# Side-chain requirements for a minibinder directed at ribosomal protein uS8

The target is bacterial uS8, an RNA-binding protein of the small ribosomal subunit. The site considered here combines a strand segment containing glycine and proline, a loop bearing a leucine, and charged side chains on and around the neighbouring helices.

Target sequence: MVQDTISDLFIRLKNASHARLERVEGIPYGKYQEEILKVLVREGYIKGYEIEEKEGKKYLSVQLKFGPGKQPVLNEVRLISVPSRRIYAKKNDIPKVMNGLGIAILTTSAGVLSDAEARQKGVGGQIICYVW

Starting design, a helical minibinder of 93 residues: GEKEKEKKAFELYLILQRQLAAAKRQAKESKEFDKQLKKLMKKYFENYDDVTEELLENPEKMEKFVEDFEEIFGGGEEFELFKKYYKEWKKSQ

Predicted complex (target, then binder):
């Protein structure tokens, strides 16, 4: 259930980015998805997101980001931990993605963080995905 | 070639975003770094919605910005990685 919603989030964002769409709307709201989007904003992978309410239900909309040559900033996502296989990294074993051009997103005791944020705070956690 | 220039510009774009994110994290934990980051951004940008793209389009401004940024936020492995991508981009100009 949670994994399906995270996979769906990234599929929507990735497909829209590759289609050069500036916005994705109508993503069903979830706290976990919002925390992932916050990391993407902080690391510069998306411009921002908004929470919209329609008929008492909450939805997310995401403003996508493009670099030089209209290249999608959010290019690829690789889900790492799945329900049947959880992958953890200790604080000293957090991987670099694409030699620093990409990021890892982790669930930690200090929240949902990027690899750089987890290293700075000195926490390890479960690796959700790589993004580049 | 032209494809190589575009690749280097995109790579610099990505790593510069990572550097700005790191600077913002330091600013949240230090009033001194917050003051310095705000002063730096005001020096180079009136409206900085497109900071990274603006710098890539103006190599002279980029060079001065990188010098000032290094004075405040330099001295780590991540900044040295940024400098490698910056040097490669400069060669392609």

All structures and effects on binding described here are computed predictions, not laboratory measurements.

Initially, the binder's first helix runs from target Gly67, Pro68 and Gln71, past target Leu101, to target Glu43, and its fifth helix also reaches Leu101. Each step applies mutations to the working design, meaning the best binder found so far.

(1) The mutations p.Ala21Leu, p.Asp49Glu and p.Leu81Asp are made together. Ala21, in the first helix, rests on target Glu43; loop residue Asp49 has no stable contact; and Leu81, in the fifth helix, grazes target Asn99 and Gly100. The combination is predicted to be beneficial and becomes the working design. Leu21 lightly touches target Val41 through Gly44, while Asp81 forms a salt bridge with target Lys96. Exchanging a barely used hydrophobic group for a complementary charge may explain the gain, although that mutation is not isolated.

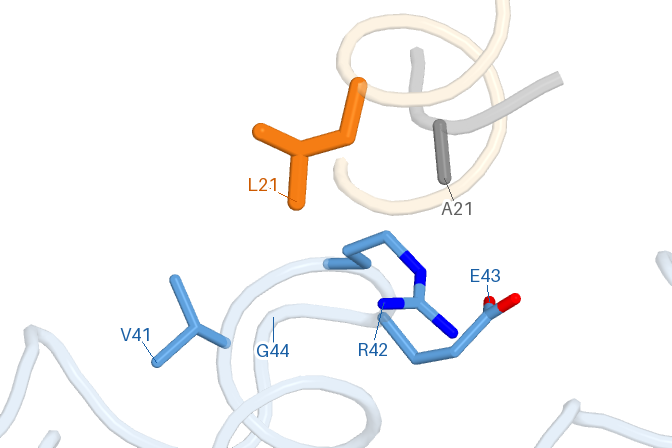
Close-up of p.Ala21Leu with target Val41 to Gly44, showing the old side chain in gray, the new one in orange and target residues in blue. Dashes in these pictures mark polar contacts in a single prediction; the description keeps to bonds found in a majority of the models.

(2) Next come p.Tyr13Glu, p.Gln17Thr and p.Glu77Asp. In the first helix, Tyr13 covers target Gly67 and Pro68, and Gln17 hydrogen-bonds to target Gly44 and Lys65; in the fifth, Glu77 pairs with target Lys96 and Arg119. The step is predicted to be strongly deleterious. No reliable binding mode emerges, possibly because an aromatic surface is lost while two polar side chains are shortened.

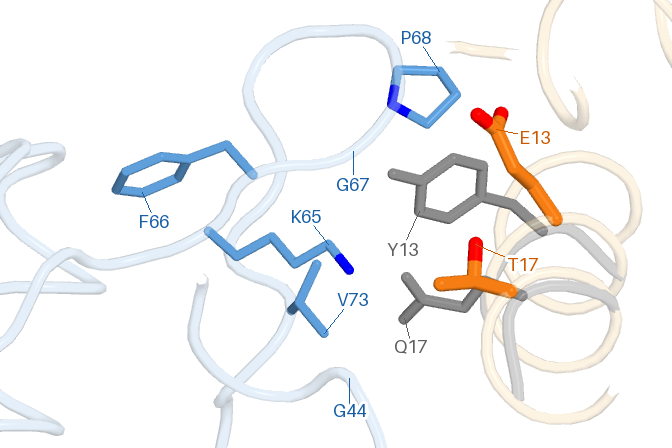
Mutations p.Tyr13Glu and p.Gln17Thr, overlaid on the earlier pose near target Gly44, Lys65, Gly67 and Pro68.

(3) Here p.Glu49Asp restores the original loop residue, and p.Tyr85Arg replaces a fifth-helix tyrosine that lies against target Leu101 and hydrogen-bonds to the target backbone at Met98 and Asn99. A strongly deleterious effect is predicted, and the binder cannot be placed with confidence. Since position 49 has no stable contact, losing the tyrosine is the likelier cause.

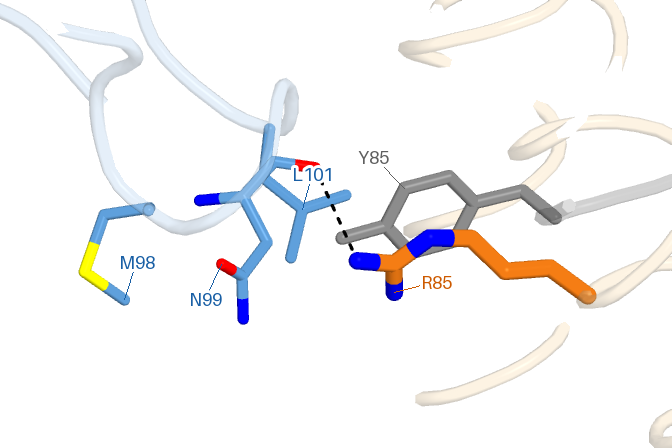
Mutation p.Tyr85Arg with target Met98, Asn99 and Leu101.

(4) The pair p.Phe10Gly and p.Gln17Asn removes a first-helix ring from target Pro68 and Gln71 and shortens the amide that reaches target Gly44 and Lys65. It is predicted to be strongly deleterious, leaving the complex poorly defined. Glycine offers no side chain for packing and may also destabilize the helix.

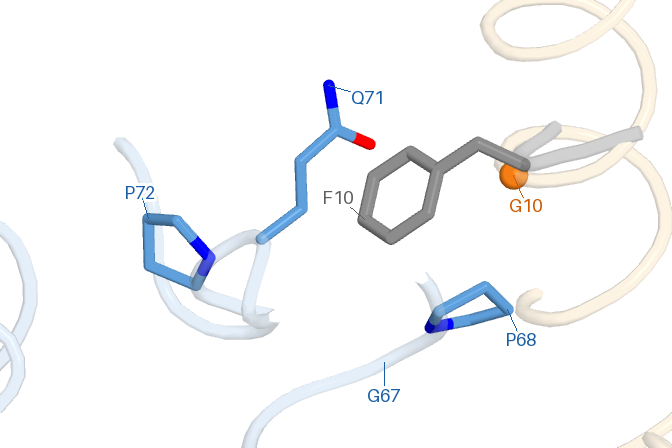
Mutation p.Phe10Gly, overlaid on the earlier pose near target Pro68 and Gln71.

(5) This step combines p.Phe10Gly, p.Glu11Lys and p.Tyr13Trp. Both original aromatic residues contact target Pro68, while Glu11 leans on target Leu101. The prediction is strongly deleterious. With no dependable pose, the cause is unresolved, although removal of the Phe10 ring is shared with step 4.

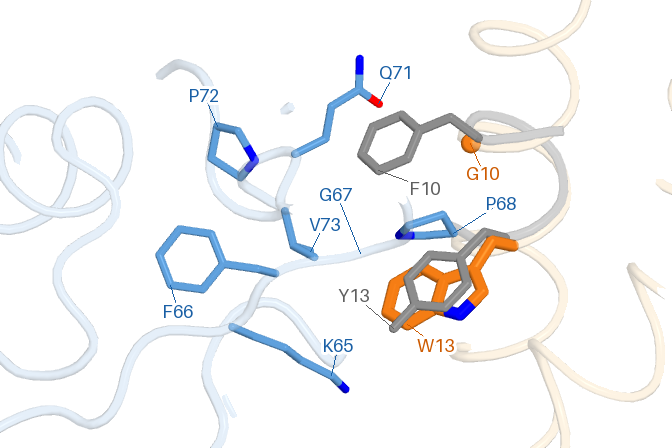
Mutations p.Tyr13Trp and p.Phe10Gly, overlaid on the earlier pose near target Gly67, Pro68 and Gln71.

(6) With p.Phe10Ile and p.Ile15Leu, the ring on target Pro68 and Gln71 becomes aliphatic, and a first-helix residue brushing target Gly100 changes its branching. The pair is predicted to be strongly deleterious. Ile10 contacts target Gly67 and Gln71 and Leu15 reaches target Leu101, but binder Gln17 loses target Gly44. Hydrophobicity alone may be insufficient at position 10, where a flat ring could better match the strand.

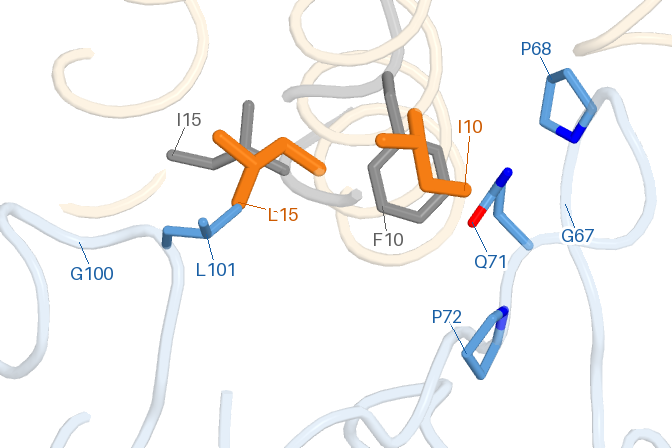
Mutations p.Phe10Ile and p.Ile15Leu with target Gly67, Pro68, Gln71, Gly100 and Leu101.

(7) The mutations are p.Phe10Gly, p.Gln19Val and p.Asp81Glu. Phe10 sits on target Pro68 and Gln71, first-helix Gln19 has no lasting contact, and Asp81 pairs with target Lys96. Together they are predicted to be strongly deleterious. Gly10 only skims target Gln71, Val19 stays off the interface, and Glu81 meets target Asn99 instead of Lys96. The lost packing and lost salt bridge probably both contribute.

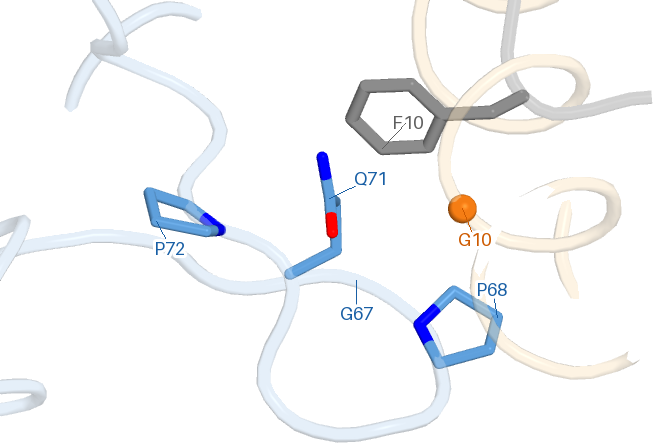
Mutation p.Phe10Gly with target Gly67, Pro68, Gln71 and Pro72.

(8) In the first helix, p.Glu11Lys and p.Leu14Ile alter residues touching target Leu101 and Val73, respectively. The result is predicted to be neutral, and neither is retained. Both contacts persist. Tolerance of the charge reversal suggests that position 11 meets the leucine through its aliphatic carbons.

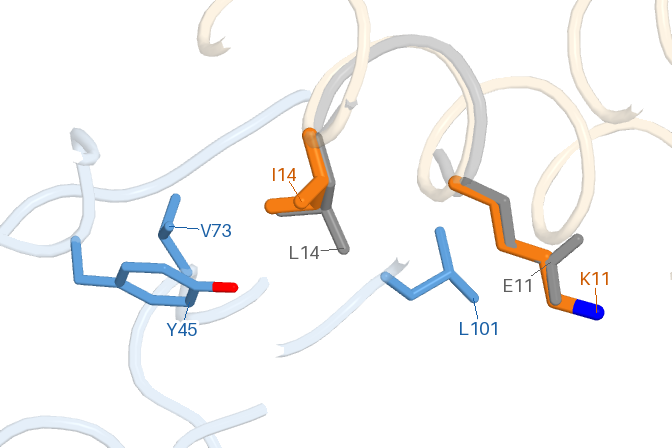
Mutations p.Leu14Ile and p.Glu11Lys with target Tyr45, Val73 and Leu101.

(9) This step introduces p.Leu14Tyr, p.Arg18Gln and p.Glu53Pro. Leu14 contacts target Val73, and third-helix Glu53 grazes target Gly67 and Pro68. First-helix Arg18 lies against target Glu43, Leu101 and Ile103 and hydrogen-bonds to the backbone of target Gly100 through Gly102. The set is predicted to be strongly deleterious, with no credible docking. Lost arginine bonds, crowding at position 14 and a proline within a helix are all plausible causes.

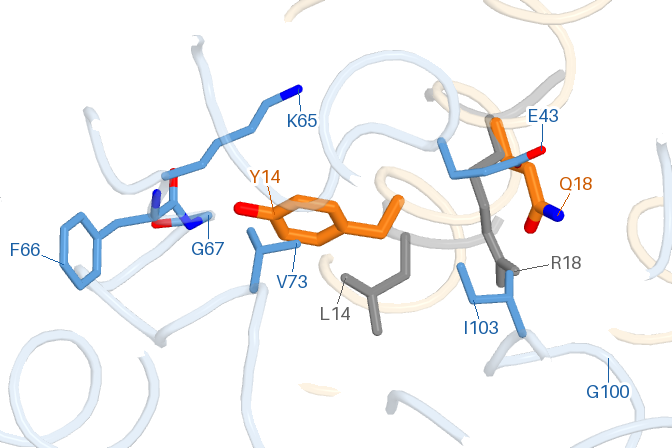
Mutations p.Arg18Gln and p.Leu14Tyr, overlaid on the earlier pose near target Glu43, Val73, Gly100 and Ile103.

(10) The mutations p.Tyr13Trp and p.Gln17Asn enlarge the ring on target Gly67 and Pro68 and shorten the amide bonded to target Gly44 and Lys65. Their joint effect is predicted to be neutral, so the working design stands. Trp13 keeps the tyrosine's contacts and adds target Val73, whereas Asn17 scarcely reaches Lys65. Either both are tolerated or a gain offsets a loss.

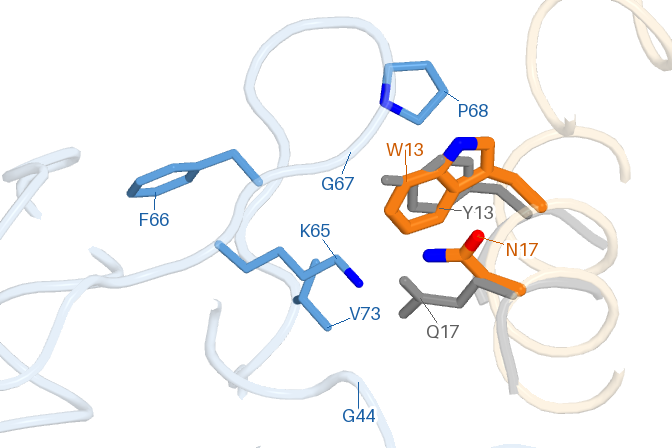
Mutations p.Tyr13Trp and p.Gln17Asn with target Gly44, Lys65, Gly67, Pro68 and Val73.

(11) Now p.Phe10Gly, at the contact with target Pro68 and Gln71, accompanies p.Glu11Lys, beside target Leu101. The variant is predicted to be strongly deleterious, and its placement is uncertain. Because Lys11 is tolerated in step 8, glycine at position 10 is the probable cause.

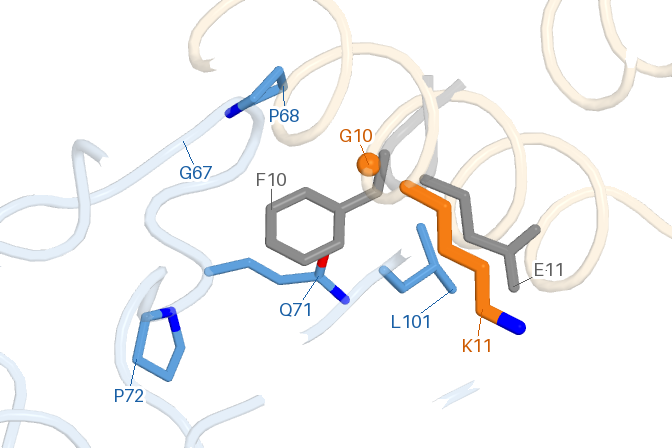
Mutations p.Phe10Gly and p.Glu11Lys, overlaid on the earlier pose near target Pro68, Gln71 and Leu101.

(12) The pair p.Ile15Val and p.Gln17Asp changes a residue brushing target Gly100 and the amide bonded to target Gly44 and Lys65. It is predicted to be beneficial, and both mutations enter the working design. Val15 lightly touches target Gly100 and Leu101, while Asp17 forms a salt bridge with target Lys65. The new charge pair is the more evident explanation, though valine may contribute.

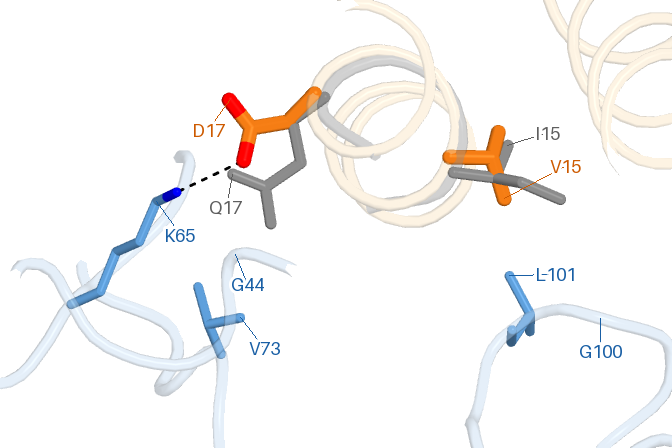
Mutations p.Gln17Asp and p.Ile15Val with target Gly44, Lys65, Gly100 and Leu101.

(13) Next, p.Glu11Asp shortens the side chain on target Leu101, and p.Leu21Phe enlarges the one skimming target Val41 through Gly44. A strongly deleterious effect is predicted. Asp11 still meets Leu101, Phe21 settles on target Gly44, and binder Phe10 loses contact with target Gly67. These modest shifts do not readily explain so large a decline.

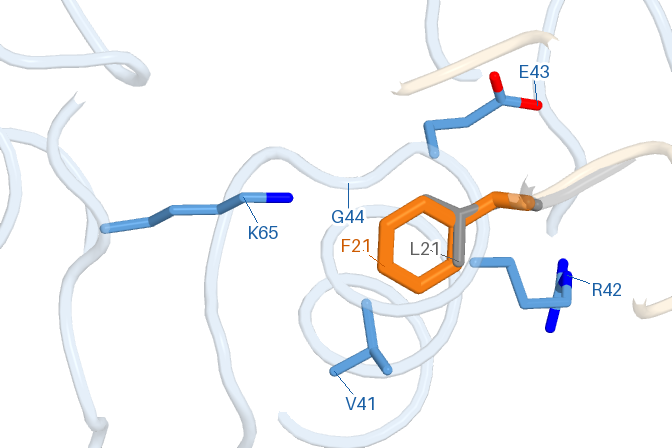
Mutation p.Leu21Phe with target Val41 to Gly44 and Lys65.

(14) The mutations p.Leu14Ala and p.Arg25Gly truncate two first-helix residues. Leu14 touches target Val73, while Arg25 hydrogen-bonds to the backbone of target Arg42 and pairs with target Glu43 and Glu117. The step is predicted to be deleterious. Neither replacement holds a stable contact, and gains elsewhere, including binder Val15 against target Leu101, apparently fail to compensate.

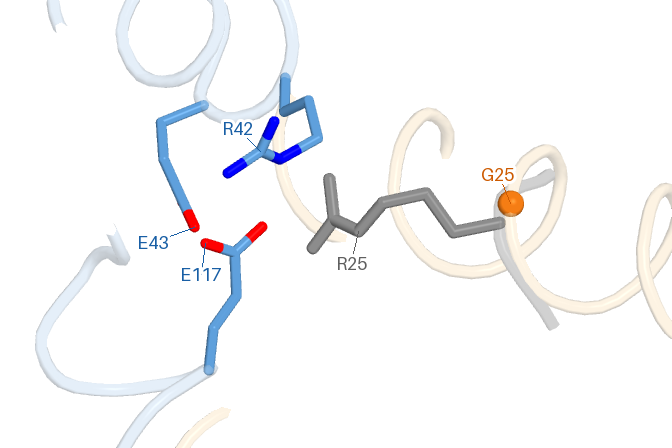
Mutation p.Arg25Gly with target Arg42, Glu43 and Glu117.

(15) Here p.Leu14Phe and p.Asp81Glu enlarge the residues that contact target Val73 and pair with target Lys96, respectively. They are predicted to be strongly deleterious, yielding no trustworthy arrangement of the complex. As in step 9, a ring may crowd position 14, although the longer acid is also suspect.

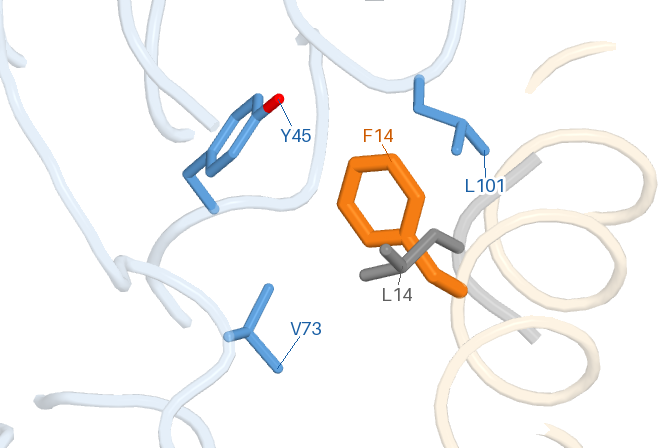
Mutation p.Leu14Phe with target Tyr45, Val73 and Leu101.

(16) In this step p.Phe33Leu, at a second-helix position without stable target contact, joins p.Asp81Glu, at the salt bridge to target Lys96. The outcome is predicted to be deleterious. Leu33 remains off the interface, and Glu81 only grazes target Lys96, Asn99 and Gly100, while binder Glu78 pairs with that lysine. Aspartate's shorter reach seems better suited here, but an effect of Leu33 on the fold cannot be excluded.

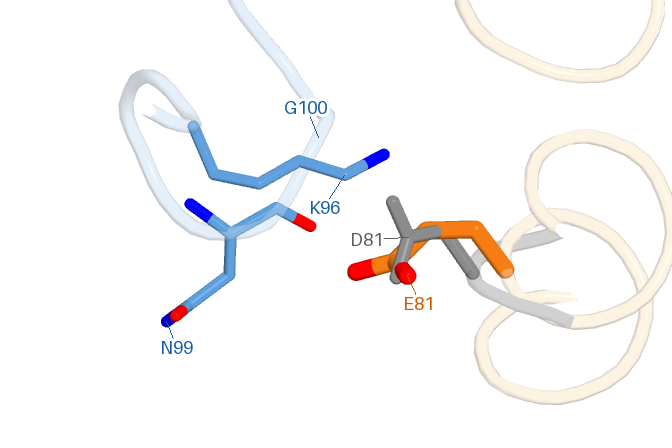
Mutation p.Asp81Glu with target Lys96, Asn99 and Gly100.

(17) The pair p.Leu14Val and p.Glu80Lys shortens the residue on target Val73 and reverses a fifth-helix charge that has no steady target partner. It is predicted to be beneficial and is carried forward. Val14 now contacts target Leu101, as does binder Val15, while Lys80 stays off the interface. Binder Phe10 gains target Pro72, and binder Arg18 pairs with target Glu43. A compact valine may let the helix seat better, though the charge reversal could also matter.

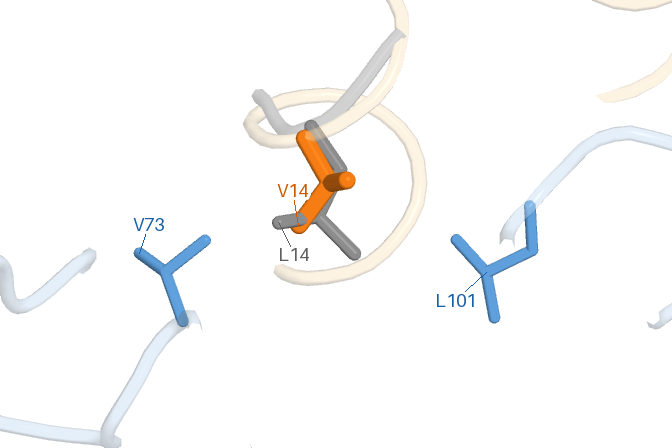
Mutation p.Leu14Val with target Val73 and Leu101.

(18) The mutations p.Asp17Glu and p.Arg18Ile affect adjacent residues. Asp17 pairs with target Lys65, while Arg18 pairs with target Glu43 and hydrogen-bonds to target Tyr45 and the backbone of target Gly100 and Leu101. The change is predicted to be strongly deleterious, and no pose is well supported. Isoleucine cannot reproduce the arginine's polar network, which probably matters, although the longer acid may add to the loss.

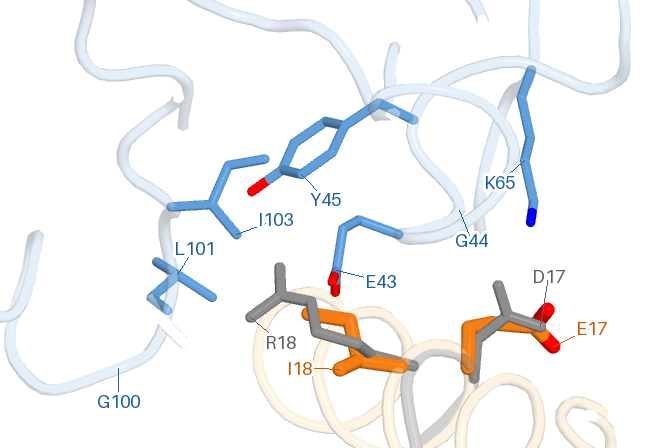
Mutations p.Arg18Ile and p.Asp17Glu, overlaid on the earlier pose near target Glu43, Tyr45, Lys65, Gly100 and Leu101.

The best design overall is that of step 17, which is predicted to be far better than the start and has a confidently modelled interface. It carries p.Leu14Val, p.Ile15Val, p.Gln17Asp, p.Ala21Leu, p.Asp49Glu, p.Glu80Lys and p.Leu81Asp.

Final sequence: GEKEKEKKAFELYVVLDRQLLAAKRQAKESKEFDKQLKKLMKKYFENYEDVTEELLENPEKMEKFVEDFEEIFGGGEEFKDFKKYYKEWKKSQ

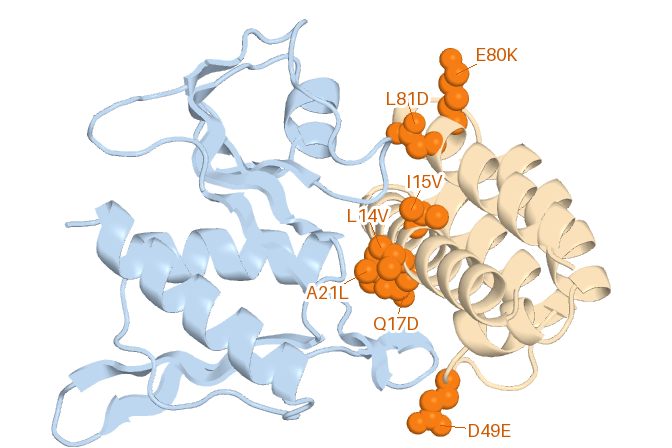
The final complex, with the target in pale blue, the binder in pale orange and side chains that differ from the start as orange spheres.

Because mutations are always made in groups, the preferences of individual positions remain inferences. On the binder's first helix, the predictions favor aromatic residues at 10 and 13 against the target segment from Gly67 to Val73, and compact aliphatic residues at 14 and 15 beside target Leu101. They also favor aspartate at 17 for target Lys65, arginine at 18 between target Glu43 and the Gly100 loop, and arginine at 25 by target Arg42. On the fifth helix, they favor Glu77 and Asp81 around target Lys96, with Tyr85 bonded to the backbone of target Met98.

The predictions weigh most consistently against removing the ring at binder position 10. They also disfavor designs that replace Arg18 or Tyr85, place an aromatic residue at 14, lengthen Asp81 to glutamate, or combine aspartate at 11 with phenylalanine at 21.